# Recognizing a Bradyrhizobium cold-shock protein with an antibody Fv

The cold-shock protein from Bradyrhizobium posed a problem of mixed chemistry. Its strands exposed aromatic rings among lysines, while a nearby helix offered both acidic and basic groups. A binder had to cover the rings without stranding the charges.

Target: MATGIVKWFNATKGFGFIQPDDGGQDVFVHISAVERASLSGLAEGQKVSYEVQVDQKRGKSSAENLRV

Starting Fv: VH: EVQLVESGGGLVQPGGSLRLSCVASGFTFNDHAMNWVRQAPGKGLEWLSYITPLGLATYYADSVKGRFTISRDNAKNSMYLQMNSLRAEDTAVYYCVRYYYEYDSSGPLDQIDSWGQGTLVTVSS VL: DIVMTQSPLSLPVTPGEPASISCRSSQSLLRSGYNLLDWYLQKPGQSPQLLIYLASNRASGVPDRFSGSGSGTDFTLKISRVEAEDVGVYYCMQWLSGYTFGQGTRLEIK

In silico complex, binder last:
């Protein structure tokens, strides 16, 4: 379980980025993960905890299991 | 292969109502926000509305707020636009659009947009 | 609301020559290191297709003769050598707050 701060989230485009607390690369978050956590969106500067989900077959990673 | 097929366009009188449908295939529909965009004949593009993957939130451009309602039925892979109190300036081709964007820790990935063929709505006396 | 202004609105080009299209926004589109601006091409009789996302990244399948640049309020789409299939209307689109398209730039072969 990682923690970070939402850099921005755009509900119209359906995605955003989280800045990890440890200073690593920005973590992509899709609106589907936000809705699965029963959230309608994320706000800039919002603290979140999340898990990095890696799809090795497609070479993609994203934030999942969000908690605010 | 991603496909979006709009339907329900036609001729309608001012003040009338019309319901547009968009049937999706080739992707997991309930993982994606969906959008309506229109284009008046000979004019530019205008974004109208979106709905989140599970329908928890909807948003509307000011030009249609209060008159148009976006909805979705994820069991049918379908999105709808209910258009009420139609005006001549609503005459346009209406597109169903999925915006999709992928990014990982190694940098940006491709953005994959999908647009339907459009359905024509004509609002005329 | 964010206003998007394109120039020129009409762009006749000789085949093989470069083309450049400008897009200006009324507010900065730069948010935390990202420029929230895309470019689209609508060819005659077709739905719009994505060319450039986040100001400078080519979408899948877009030839490398297309490039995007700029930041904040000023953005440019360049075509290094215009080909006949490049004919159509080019739109910039901001998505910092909702969606706003520019007026479009009609590219034509002269």
């Amino acid at each position: 379980m990682a923690t970070g701060i939402v850099k921005w989230f755009n509900a119209t485009k359906g995605f955003g980025f989280i800045q990890p607390d440890d200073g690593g690369q920005d973590v992509f978050v899709h609106i589907s993960a936000v809705e699965r956590a029963s959230l309608s969106g994320l706000a800039e500067g919002q603290k979140v905890s999340y898990e990095v989900q890696v799809d090795q077959k497609r070479g993609k990673s994203s934030a999942e299991n969000l908690r605010v | 292969e991603v496909q979006l097929v709009e339907s329900g366009g036609g001729l309608v009188q001012p003040g009338g109502s019309l319901r547009l449908s968009c049937v999706a295939s080739g992707f997991t529909f309930n993982d994606h926000a969906m959008n309506w965009v229109r284009q008046a004949p000979g004019k530019g593009l205008e974004w109208l509305s979106y709905i989140t993957p599970l329908g928890l939130a909807t948003y509307y451009a000011d030009s249609v707020k209060g008159r148009f309602t976006i909805s979705r039925d994820n069991a049918k892979n379908s999105m709808y636009l209910q258009m009420n109190s139609l005006r001549a300036e609503d005459t346009a081709v209406y597109y169903c659009v999925r915006y999709y964007y992928e990014y990982d820790s190694s940098g940006p990935l491709d953005q994959i947009d999908s647009w339907g063929q459009g359905t024509l709505v004509t609002v005329s006396s | 609301d964010i206003v998007m202004t394109q120039s020129p609105l009409s762009l006749p080009v000789t085949p093989g020559e470069p083309a450049s299209i400008s897009c200006r926004s009324s507010q900065s589109l730069l948010r935390s290191g990202y420029n929230l601006l895309d470019w689209y091409l609508q060819k005659p009789g077709q739905s719009p297709q994505l060319l450039i996302y986040l100001a400078s990244n080519r979408a899948s399948g877009v030839p490398d003769r297309f490039s995007g640049s700029g930041s904040g309020t000023d953005f440019t789409l360049k075509i290094s050598r215009v080909e006949a299939e490049d004919v159509g209307v080019y739109y910039c689109m901001q998505w910092l707050s909702g969606y706003t398209f520019g007026q479009g730039t009609r590219l034509e072969i002269k």

The structures and all effects on binding were computed, not measured. Numbering is sequential along each chain. Binder residues are marked heavy or light, and unmarked residues belong to the target. Each step was compared with the reference, the best design up to that point.

## Light R31→L/S32→D/Y34→L

The predicted affinity of light R31→L/S32→D/Y34→L rose, making it the reference. In CDR-L1, light D32 gained a salt bridge to K7 and a hydrogen bond to W8, despite lying near the like-charged D26. Both leucines kept contact with W8, although the former contacts with E44, F17 and D26 went. The aspartate's pairing plausibly compensated.

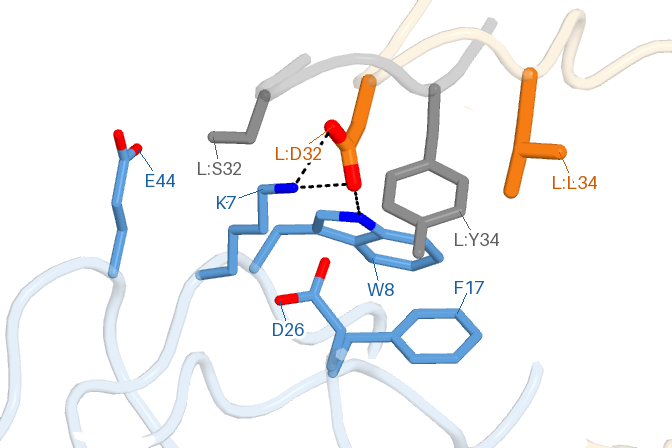
Light S32→D/Y34→L near K7, W8, F17, D26 and E44, with old side chains gray, new ones orange and target residues blue. In every panel, a dashed line is a polar contact in that particular model; the discussion ignores those that don't recur across predictions.

## Heavy T52→S/light D32→Y

For heavy T52→S/light D32→Y, binding probably deteriorated. Heavy S52, in CDR-H2, kept the hydrogen bond to E35 but, lacking threonine's methyl, left I31. Light Y32 reached E44 while surrendering the K7 salt bridge. Either loss could have mattered.

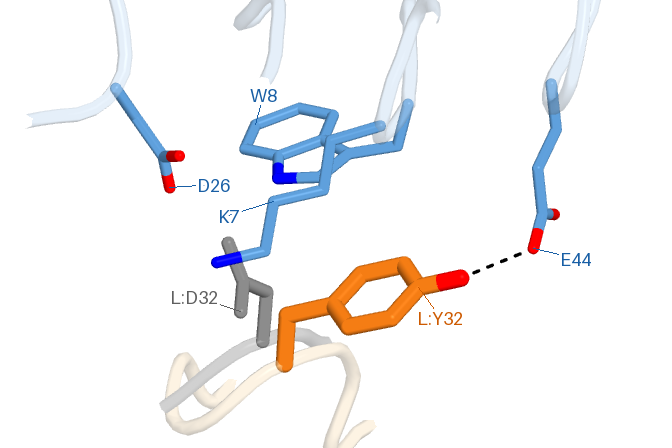
Light D32→Y near K7, W8, D26 and E44.

## Heavy L54→K/G55→R/L56→G

Heavy L54→K/G55→R/L56→G was predicted to be roughly neutral for affinity, and the reference stayed. The pose shifted, and CDR-H2 exchanged its bonds to E35 for contacts from heavy K54 and R55 to S40. The leucines thus appeared dispensable in this arrangement.

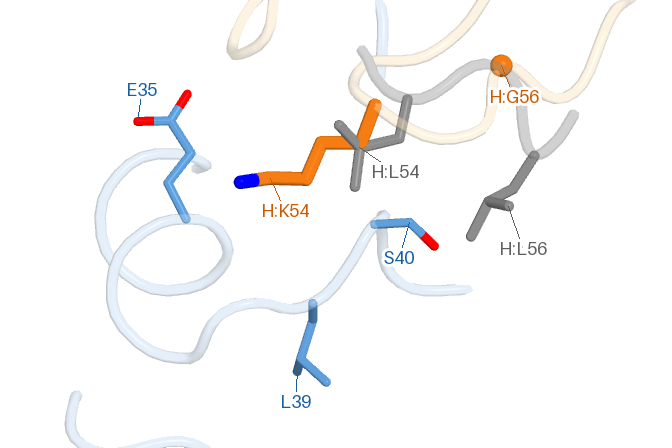
Heavy L54→K/L56→G near E35, L39 and S40, with the old binder laid onto the new pose.

## Heavy P53→K/G55→P/L56→Y

With heavy P53→K/G55→P/L56→Y, predicted binding fell far below the reference. No reliable pose emerged, so the new contacts were unknown. Heavy P53 had rested on I31, and moving a rigid proline within the loop may have distorted its turn.

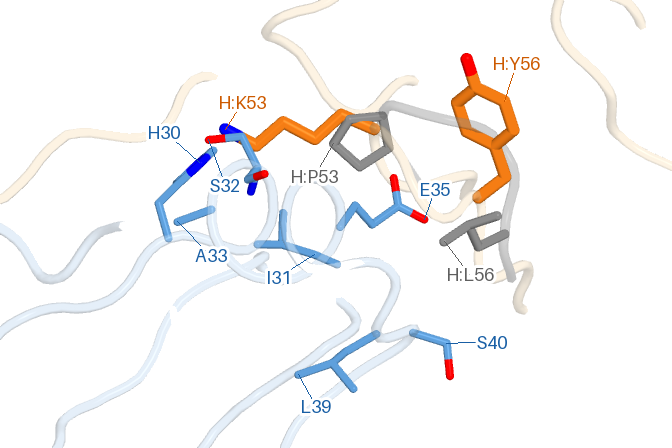
Heavy P53→K/L56→Y near H30, I31, E35 and S40, with the variant laid onto the earlier design's pose.

## Heavy T52→Y/L56→N/light Y99→W

For heavy T52→Y/L56→N/light Y99→W, the modelled strength of binding shrank. Heavy Y52 spread to A11 and S40, and heavy N56 added a hydrogen bond to E35. However, light W99 lost tyrosine's packing against T12 and K13, and light D32 its hydrogen bond to W8. Gains at CDR-H2 may have come at the light chain's expense.

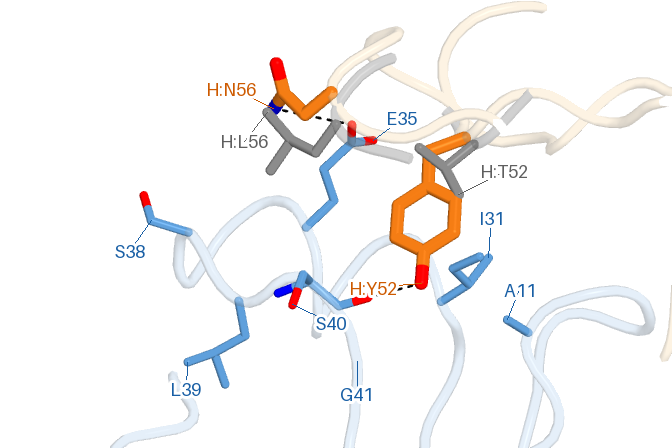
Heavy T52→Y/L56→N near A11, I31, E35 and S40.

## Light L34→V/D38→S

The affinity of light L34→V/D38→S probably sank below the reference. Both shorter side chains lost their partners, the valine leaving W8 and the serine giving up a salt bridge to K13. The pose shifted, and contacts formed elsewhere apparently did not compensate.

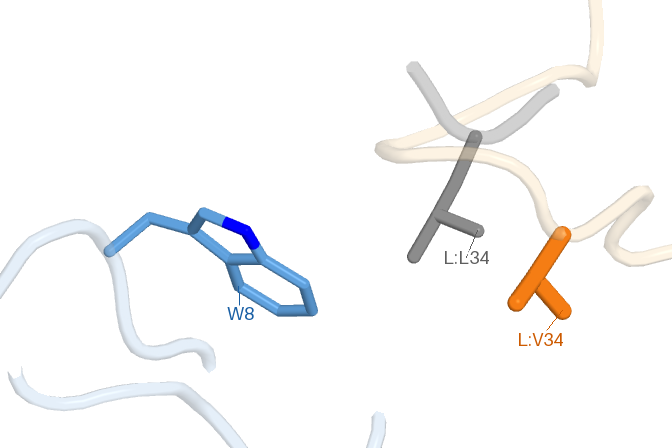
Light L34→V beside W8.

## Heavy T52→I/D110→Y/light L96→R

For heavy T52→I/D110→Y/light L96→R, binding probably weakened. Heavy I52 still covered I31 but had no hydroxyl for E35. Heavy Y110 forfeited a salt bridge to K60, and light R96 lost a backbone hydrogen bond to N10. Removing an acid and adding a base likely suited this lysine-rich face poorly.

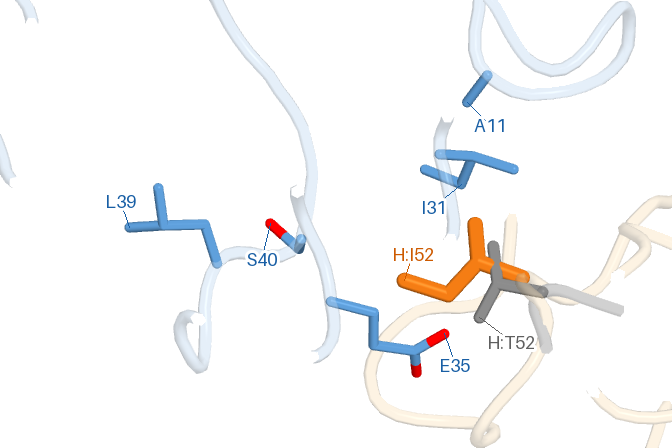
Heavy T52→I near A11, I31, E35 and S40.

## Heavy T52→Y/light D32→F/D38→Q

The replacements heavy T52→Y/light D32→F/D38→Q sharply reduced predicted affinity, and the complex could not be placed with confidence. Heavy Y52 had been accommodated earlier, so suspicion fell on losing both acids that had paired with K7 and K13.

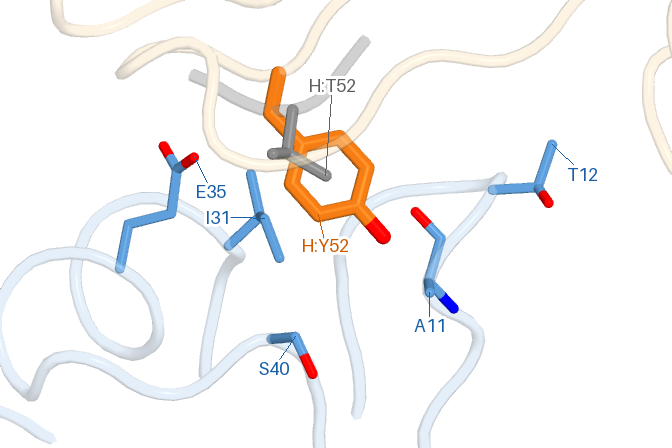
Heavy T52→Y near A11, T12, I31, E35 and S40.

## Heavy E102→F/light L34→W/Y99→F

With heavy E102→F/light L34→W/Y99→F, predicted binding went down. Light W34 added contact with F17, but heavy F102, in CDR-H3, merely grazed the surface where glutamate had paired with R58. Light F99 kept its packing without the hydrogen bond to the T12 backbone. Extra nonpolar surface seemed a poor exchange for these polar links.

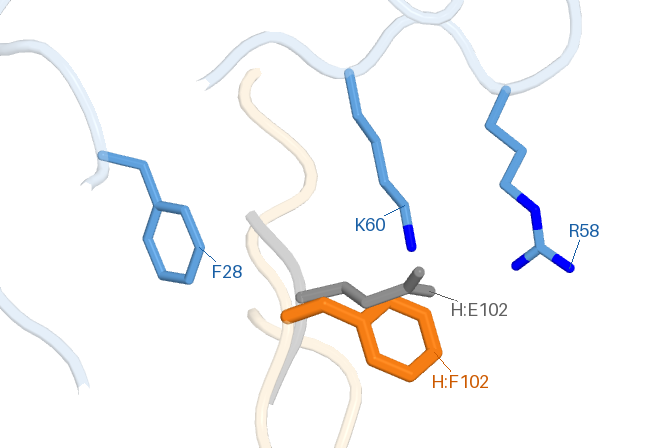
Heavy E102→F near F28, R58 and K60.

## Heavy D31→N/light Y99→G

For heavy D31→N/light Y99→G, the computed strength of binding persisted, leaving the reference in place. In CDR-H1, a hydrogen bond to R36 replaced the salt bridge. Light G99 made no lasting contact, but light W95 and the backbone of light G98 engaged T12, perhaps covering for the missing ring.

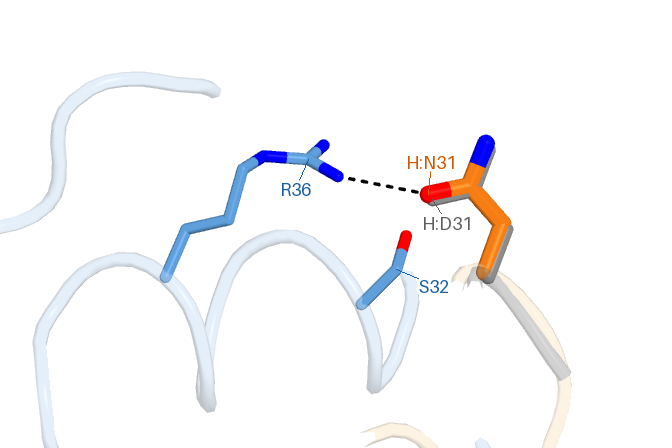
Heavy D31→N near S32 and R36.

## Heavy L54→F/D104→E/Q111→L

The affinity of heavy L54→F/D104→E/Q111→L probably stayed level, and it was not carried forward. Heavy F54 kept the backbone bond to E35 and reached R36, heavy E104 leaned on K60, and heavy L111 lost only a glancing contact. Weaker engagement of K13 elsewhere may have offset the gains.

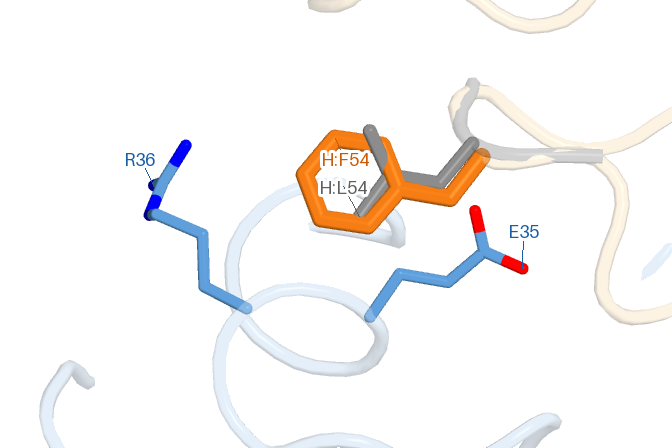
Heavy L54→F near E35 and R36.

## Heavy S105→I/light L36→F/L96→D

For heavy S105→I/light L36→F/L96→D, predicted binding improved greatly, and this became the reference. Light F36 covered K13 and F15, which the leucine had not steadily reached, while light D96 formed a salt bridge and a backbone hydrogen bond with K13. A ring and an acid suited lysine's hydrocarbon stem and charged tip. Heavy I105, where serine had only brushed S61, lay against G59 and K60 and bonded to the G59 backbone. No replacement could be credited alone.

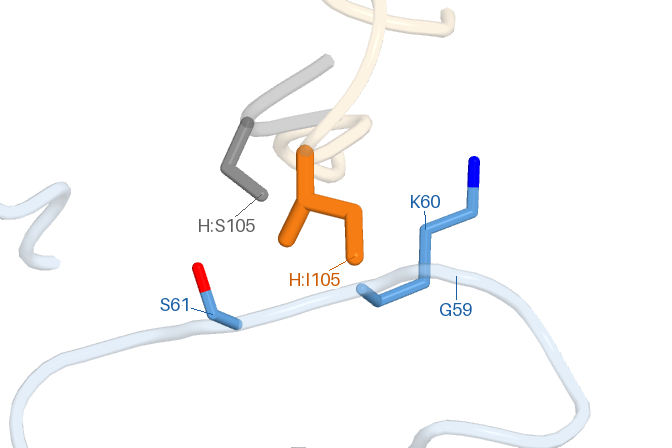
Heavy S105→I near G59, K60 and S61.

## Heavy Y101→F/D104→S

Heavy Y101→F/D104→S enhanced predicted affinity and became the reference. Heavy F101 settled against F15 and F28, where tyrosine had made only marginal contacts, suggesting that the ring fitted better without its hydroxyl. Heavy S104 gave up a salt bridge to K60 and heavy I105 lost its contacts, but heavy Y100 now bonded to K60 and packed against H30.

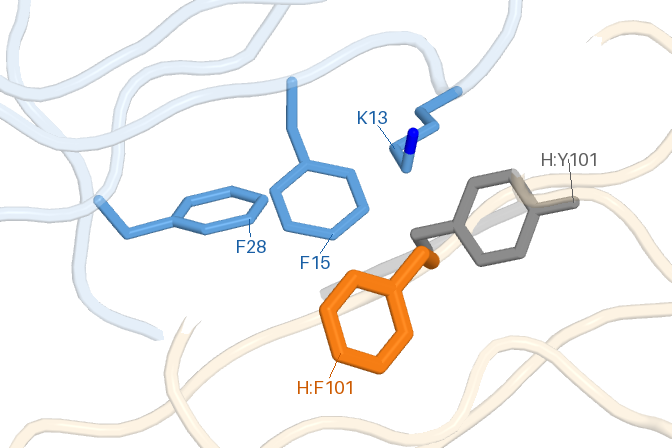
Heavy Y101→F near K13, F15 and F28.

## Heavy A57→N/D110→T

With heavy A57→N/D110→T, predicted binding dropped below the reference. Heavy N57 gained a hydrogen bond to the S40 backbone. Heavy T110, however, lost the salt bridge that aspartate now made with R58, and heavy L109 left K60, probably the greater cost.

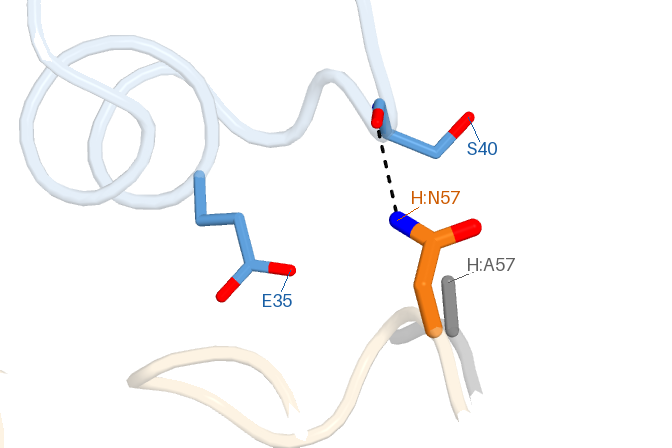
Heavy A57→N near E35 and S40.

## Heavy Y100→L/S106→G/D110→T

For heavy Y100→L/S106→G/D110→T, the expected strength of binding diminished. Heavy L100 reproduced neither the packing on H30 nor the hydrogen bond to K60, and the R58 salt bridge again disappeared. Heavy position 106 had no stable contact before or after, pointing to the other two replacements.

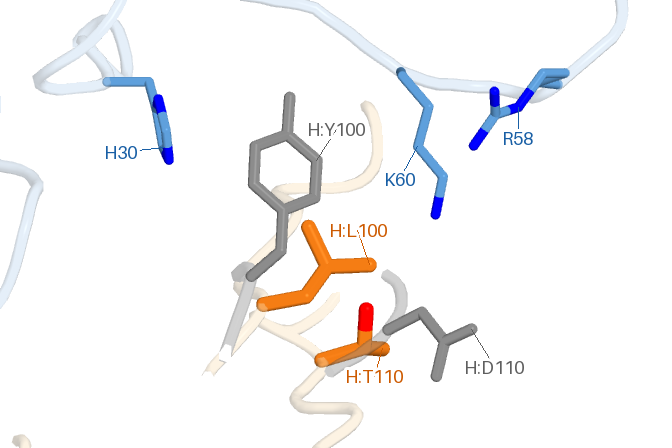
Heavy Y100→L/D110→T near H30, R58 and K60.

## Heavy L56→K/Y59→Q/light G98→Q

The affinity of heavy L56→K/Y59→Q/light G98→Q probably fell. Heavy K56 stayed against E35 without forming a salt bridge, heavy Q59 bonded to T12 but lost tyrosine's cover of A11, and light Q98 remained peripheral. These small differences did not clearly explain the decline.

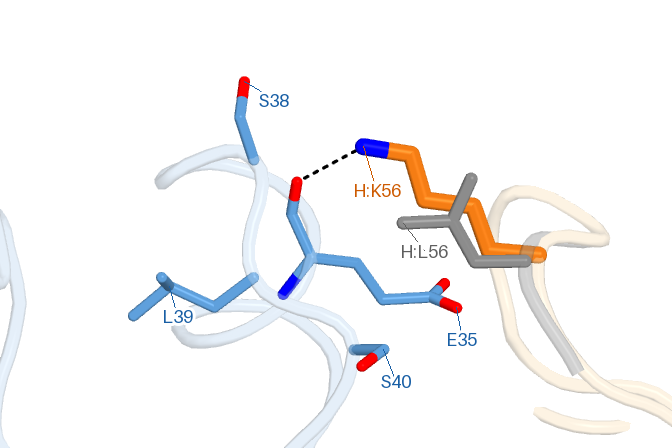
Heavy L56→K near E35, S38, L39 and S40.

## Heavy Y100→L/D110→T/light Y99→T

For heavy Y100→L/D110→T/light Y99→T, binding probably deteriorated. Heavy I105 regained G59 and K60, but the bonds from heavy positions 100 and 110 were lost, as was light Y99's hold on T12. Since glycine had been tolerated at light position 99, the recurring heavy pair was the likelier cause.

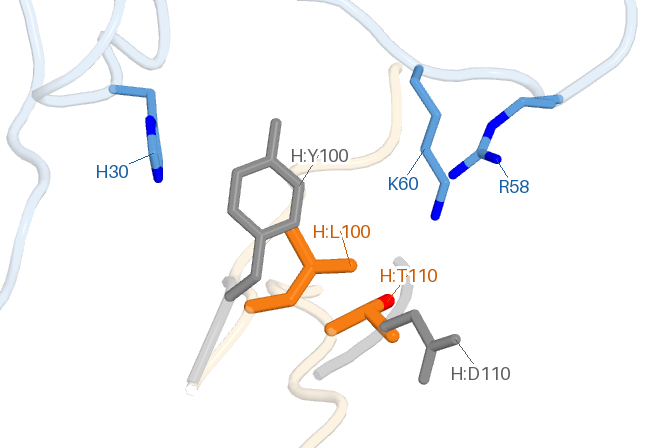
Heavy Y100→L/D110→T near H30, R58 and K60.

## The resulting design

The best design combined heavy Y101→F/D104→S/S105→I with light R31→L/S32→D/Y34→L/L36→F/L96→D. It was predicted to bind far better than the start, through a confidently modelled interface.

Final Fv: VH: EVQLVESGGGLVQPGGSLRLSCVASGFTFNDHAMNWVRQAPGKGLEWLSYITPLGLATYYADSVKGRFTISRDNAKNSMYLQMNSLRAEDTAVYYCVRYYFEYSISGPLDQIDSWGQGTLVTVSS VL: DIVMTQSPLSLPVTPGEPASISCRSSQSLLLDGLNFLDWYLQKPGQSPQLLIYLASNRASGVPDRFSGSGSGTDFTLKISRVEAEDVGVYYCMQWDSGYTFGQGTRLEIK

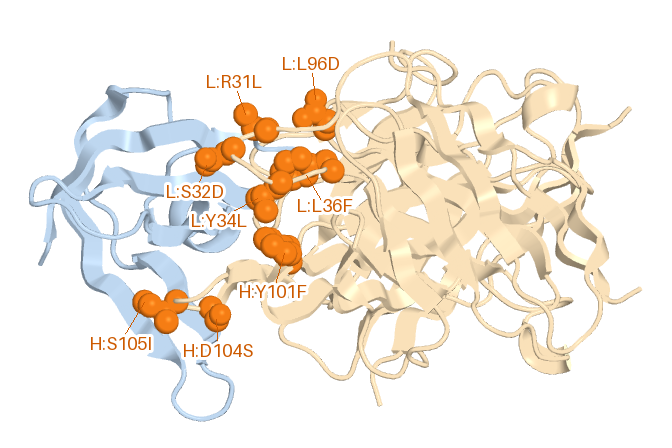
The final complex, with the target pale blue, the binder pale orange and side chains that differ from the start as orange spheres.

## What this target asked of a binder

The predictions favored nonpolar cover for the exposed rings: leucine at light 31 for W8, light L34, F36 and W95 for F15, and heavy F101 and Y103 across F15, F17 and F28. They favored acids facing the surrounding bases, with light D32 at K7, light D96 at K13, heavy E102 at R58 and K60, and heavy D110 at R58. Tyrosine suited heavy position 100, between H30 and K60, and threonine suited heavy position 52, offering a methyl to I31 and a hydroxyl to E35.

Heavy positions 31, 54 and 104 and light position 99 appeared more forgiving, so not every polar bond was essential. The predictions disfavored trading the key acids, or light D38, for neutral residues, shortening light L34, and rearranging the proline and glycine of CDR-H2. Because replacements always came in groups, these preferences remained inferences.